Scientist: The target is a Roseibium metalloregulator, an ArsR/SmtB family transcription factor.

Target sequence: MCSATTEGLVPSEDERLATVYRALAHPARLAILRRLRSEPGACCGDIVKCLPLAQSTVSQHLQALKDAGLLMCQVKGRCCHYRVNEAGLQFARAASADFLDEIRIVDATGSSDKAITAVEQPPVCCPEGADP

Starting binder: KLLIIIRILILAYIEGRLIDQKDALDHELERRREEAKKGGSPEIEEEIRQLQAQIQQIQSQINQVQALANIEIAKLSQ

Predicted complex (target, then binder):
């Protein structure tokens, strides 16, 4: 088992943020987070019932989210009950805002002009009947 | 710094594709194991062996991509 020689230091905020971004970069993981927000304490088996994924795949996604600090697992009896880690979400929100503020376009003018990054999402009023 | 983040996200995309491929094979392996319970044959046993090998190979690729992503993440503390 590897000891503290590689991870004995507190990870930097950028390290933690990148780990969060990596964990969130899969649609199934976003779906899992939304599910656990509405059904805190669900087991892997409960989540598998709601997703078209093998149980081993759901476990792999859950582990990735847990390793990023976005989920907590509490063992109760025979299974692990997952819930969203609110402290992890608060870190992700704050660190992401700091990072995005740092990298917005301030090149020639030094102004914080967010409009230049403005391939922003269209308004999110998507009609439900728009797909065939 | 931004380039490092982009590389991490590309690796995460590759990892996600590999996970999806493994998921499909896990489903097929489950089906073949159910067939073997009903009446195994050398052909079914060979198919199970081949699926297990493919799943192991994909898992090894997932582990490698995860290790590469960890290396990129570690650059952010330097």

Colleague: Nothing here is measured; every structure and every effect on binding is a model's prediction.

Scientist: In the first trial, what is the net effect of Q59D, I73R and S77D?

Colleague: A large predicted loss of binding. Binder I73 and S77 originally rest against target E15, with I73 also covering A18, while Q59 is peripheral. The variant has no reliable pose. Aspartate beside target E15 may be repelled, but the mutations aren't tested separately.

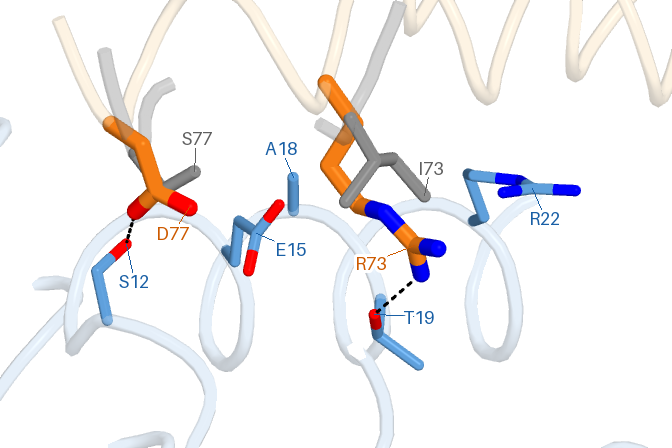
I73R and S77D near target E15 and A18, with old side chains gray, new ones orange and target residues blue. Dashes in these pictures mark polar contacts in a single prediction; the discussion ignores those that don't recur across predictions.

Scientist: Should K1Y with I5V be considered a gain-of-binding variant?

Colleague: No, predicted binding falls sharply. Binder K1 forms salt bridges with target D14 and E102, and I5 lies against A18 and F99. Removing the charge and shrinking its hydrophobic neighbor may loosen this end, and no convincing complex emerges.

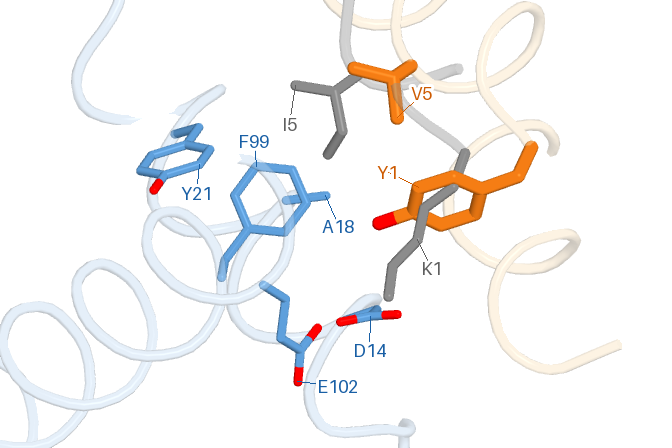
K1Y and I5V near target D14, A18, F99 and E102.

Scientist: Is E15Y with I62T tighter or looser than the reference?

Colleague: Much looser in the model, with no dependable placement. Binder E15 pairs with target R29, a salt bridge tyrosine cannot make. I62 only grazes target Q60, so I suspect E15Y more.

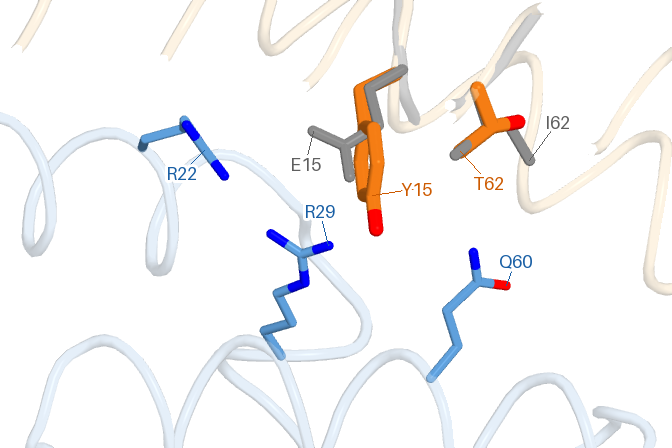
E15Y and I62T laid onto the reference pose, near target R22, R29 and Q60.

Scientist: What do D20E, I73V and L76F do overall?

Colleague: They bring a large predicted loss. Binder D20 hydrogen-bonds to target H26, I73 covers E15 and A18, and L76 meets S12 and D14. The variant has no trustworthy pose, and any of these size changes could be responsible.

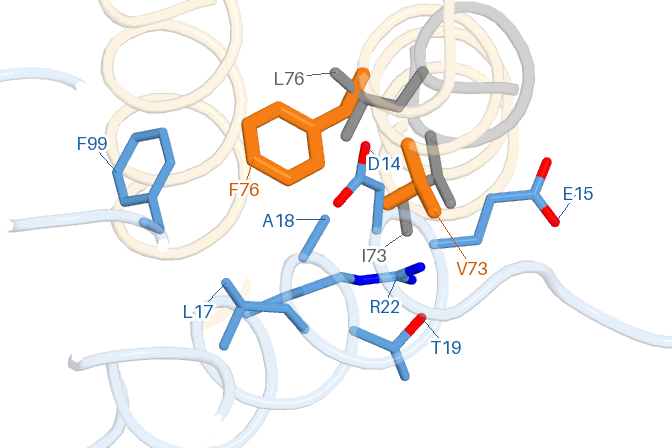
L76F and I73V near target D14, E15 and A18.

Scientist: Does L9I with K22I gain binding?

Colleague: No, it is predicted to lose binding. Binder L9 leans on target Y21 and K22 brushes Q60, but neither isoleucine keeps a consistent contact. Branching nearer the backbone may put Y21 out of reach.

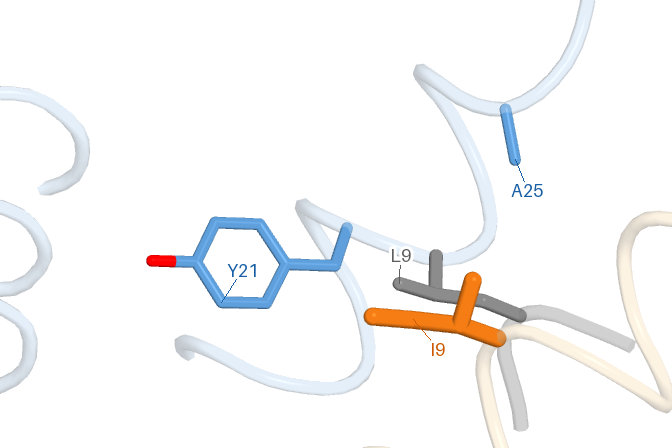
L9I near target Y21 and A25.

Scientist: Tighter or looser with I19E, Q66N and N70H?

Colleague: Far looser, by prediction. Binder I19 sits against target Q60 and H61, N70 hydrogen-bonds to R22, and Q66 is marginal. Disturbing both contacts may explain why the model finds no firm pose.

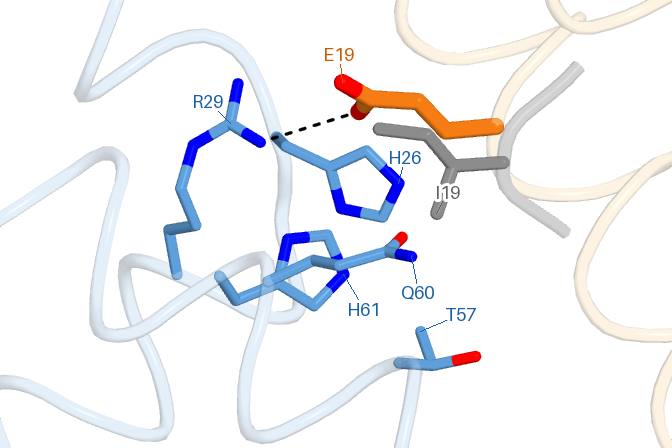
I19E near target H26, R29, Q60 and H61.

Scientist: What is the net effect of L2N and S77H?

Colleague: A predicted loss. Binder H77 hydrogen-bonds to target E15, where serine simply packed, and H27 gains contact with L53. N2 still skims target F99 but loses leucine's faint touch on I103. These contacts don't clearly explain the decline.

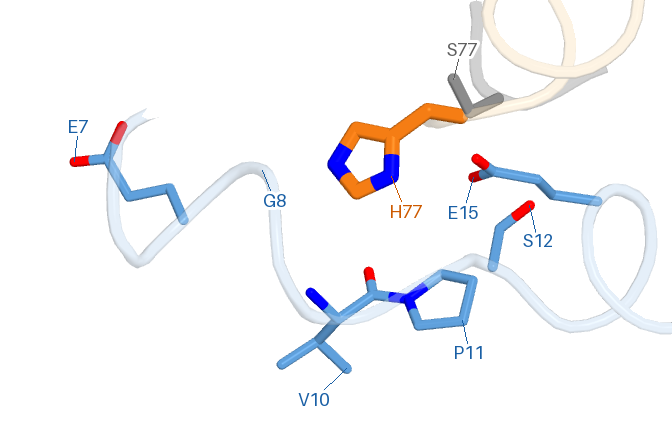
S77H near target S12 and E15.

Scientist: Is Q66N alone a gain-of-binding mutation?

Colleague: No, predicted binding is about unchanged, so the starting design remains the reference. The shorter amide still grazes target R22 but no longer Q60, consistent with a peripheral position.

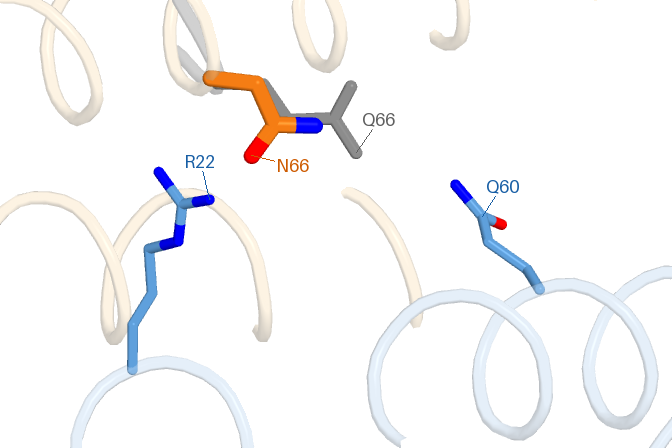
Q66N near target R22 and Q60.

Scientist: Do L2V, I19E and D20Q make a tighter or looser binder?

Colleague: Looser, the model says, despite new contacts. Binder V2 packs against target I103, E19 leaves Q60 and H61 for H26 and a salt bridge with R29, and Q20 trades its H26 hydrogen bond for packing on H26 and P27. Meanwhile, binder D23 and D26 lose hydrogen bonds to target A54, S56 and T57, which may outweigh the gains.

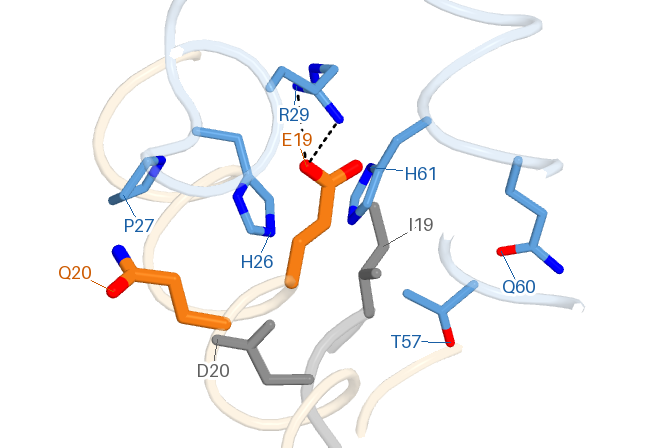
I19E and D20Q near target H26, P27, R29, Q60 and H61.

Scientist: What is the net result of D26E and H27Q?

Colleague: A predicted gain, making this the new reference. Binder E26 keeps the hydrogen bond to target S56. Q27 still lies against target A54, but its hydrogen bond moves from that residue's backbone to P52's. Binder E15 also picks up target R22. The flexible polar side chains may fit this loop and helix better, though neither earns the credit alone.

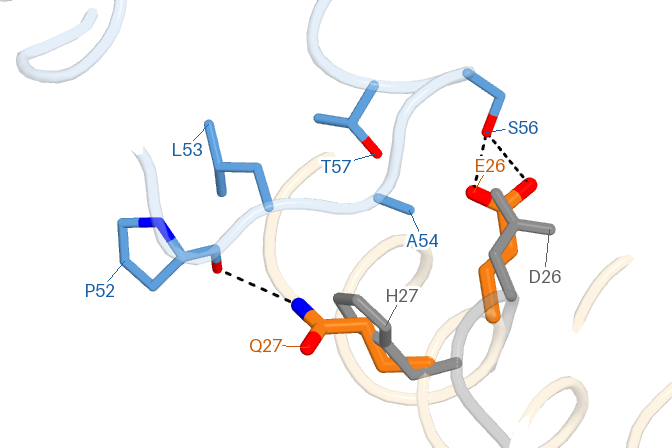
H27Q and D26E near target P52, A54 and S56.

Scientist: Should A12P, E15V and L76F count as a gain?

Colleague: No, they lose heavily in the prediction, leaving no credible pose. Binder A12 nestles against target R22, E15 pairs with that arginine, and L76 covers D14 and E15. Proline could distort the first helix, and valine removes a charge.

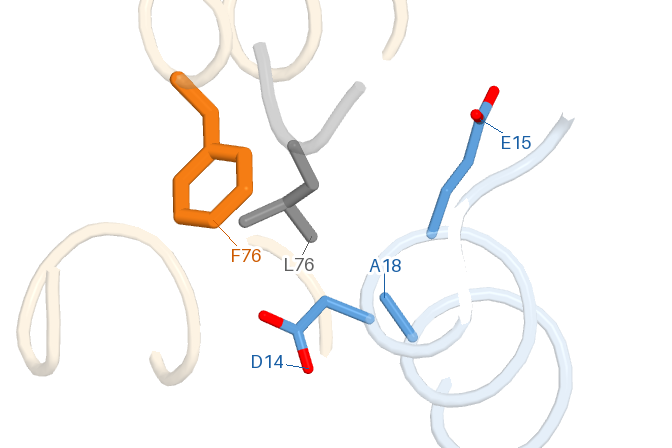
L76F laid onto the reference pose, near target D14, E15 and A18.

Scientist: Is A12S with A69V tighter or looser?

Colleague: Predicted to be looser. Both positions still touch target R22, while binder Q27 loses its packing on A54. Added polarity or bulk around the arginine may shift the binder.

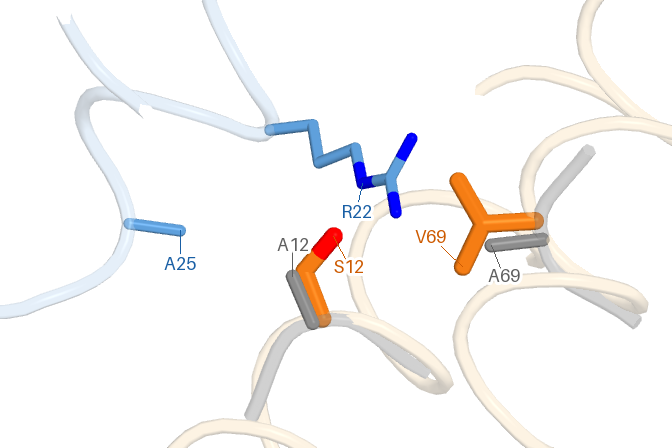
A12S and A69V near target R22 and A25.

Scientist: What is the net effect of E15R alone?

Colleague: A large computed loss, with no reliable pose. Binder glutamate paired with target R22; arginine instead puts positive charge near both R22 and R29, so repulsion is a likely cause.

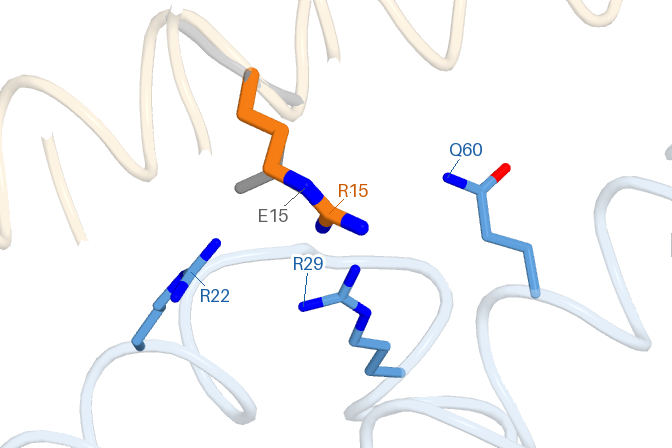
E15R laid onto the reference pose, near target R22, R29 and Q60.

Scientist: Do I5Y, I8V and Q66N gain binding?

Colleague: Yes, in the prediction, and all are carried forward. Binder I5 packed only against target F99 in the reference. Y5 spreads across D14, L17, A18, Y21 and F99, and hydrogen-bonds to D14, including its backbone. V8 settles against target R22, while N66 stays marginal. Tyrosine's broad ring and hydroxyl plausibly drive the gain, although Y5 is never tested alone.

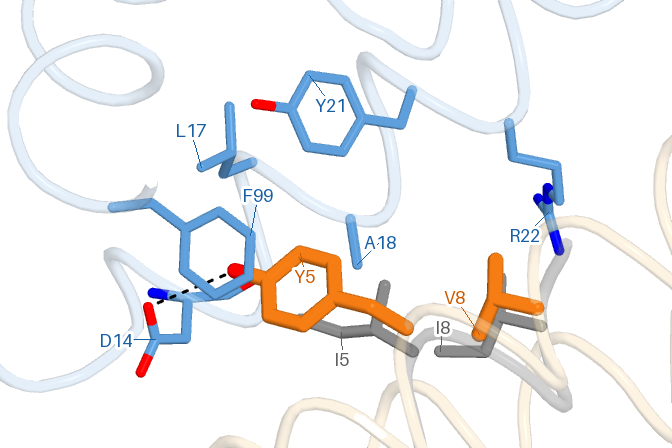
I5Y and I8V near target D14, L17, A18, Y21, R22 and F99.

Scientist: Is A69G tighter or looser than that reference?

Colleague: Predicted to be tighter, so it is kept. Alanine packed against target R22, whereas glycine hardly reaches it. Binder V8 also loses R22, E15 its current salt bridge to R29, and I19 its contact with H61. Those losses don't explain the gain; perhaps the arginine benefits from more room.

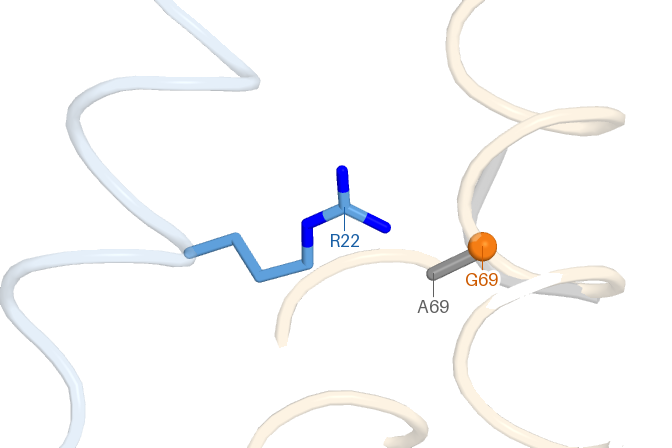
A69G near target R22.

Scientist: What do L2E and D20P do to binding overall?

Colleague: They cause a large predicted loss, without a dependable pose. Binder L2 skims hydrophobic target F99 and I103, unpromising neighbors for glutamate. Proline cannot replace D20's hydrogen bond to target H26 and may kink the helix.

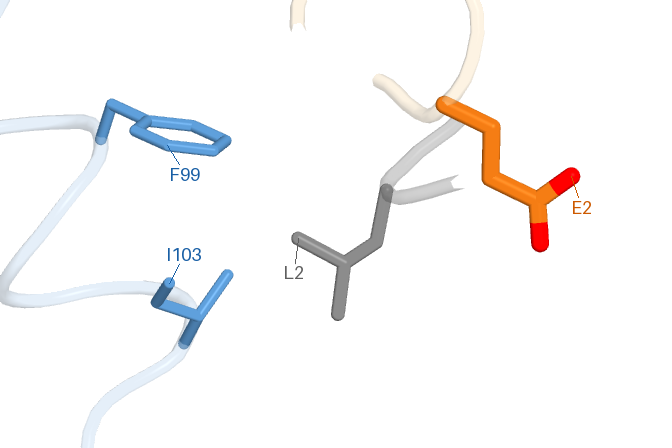
L2E laid onto the reference pose, near target F99 and I103.

Scientist: Which design is best overall?

Colleague: The one carrying I5Y, I8V, D26E, H27Q, Q66N and A69G. It is predicted to bind far better than the start, with a confidently modelled interface.

Its sequence: KLLIYIRVLILAYIEGRLIDQKDALEQELERRREEAKKGGSPEIEEEIRQLQAQIQQIQSQINQVNALGNIEIAKLSQ

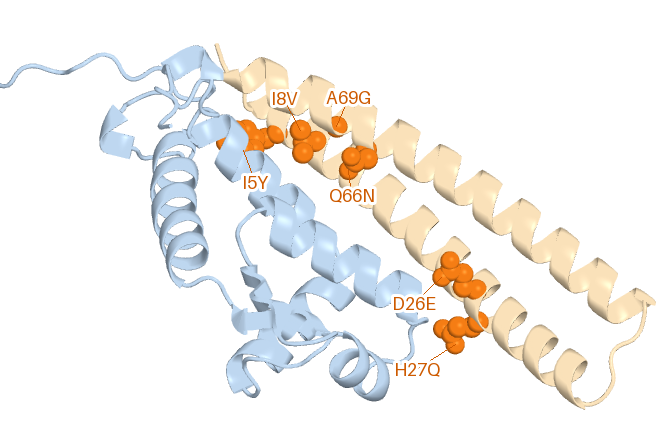
The final complex, with the target pale blue, the binder pale orange and side chains changed from the start as orange spheres.

Scientist: What does this target want from a binder?

Colleague: At one end, the predictions favor binder K1 beside acidic target D14 and E102, tyrosine at position 5 spanning D14 to Y21 and F99, and leucine at 9 against Y21. Binder I73, L76 and S77 cover the target's D14, E15 and A18.

Around target R22, they favor small binder residues, A12 and G69, with hydrogen bonds from N70 and the backbone of N66. Binder position 15 is best left acidic: every variant replacing it fares badly, although the final design shows no salt bridge there.

Farther along, they favor binder I19 against target Q60 and a polar network: D20 to target H26, K22 to Q60, D23 to A54 and T57, E26 to S56 and T57, and Q27 to P52.

They disfavor positive charge at binder position 15 and, less certainly because those mutations come in groups, helix prolines, bulk at 69 or 76, and new contacts gained at that network's expense.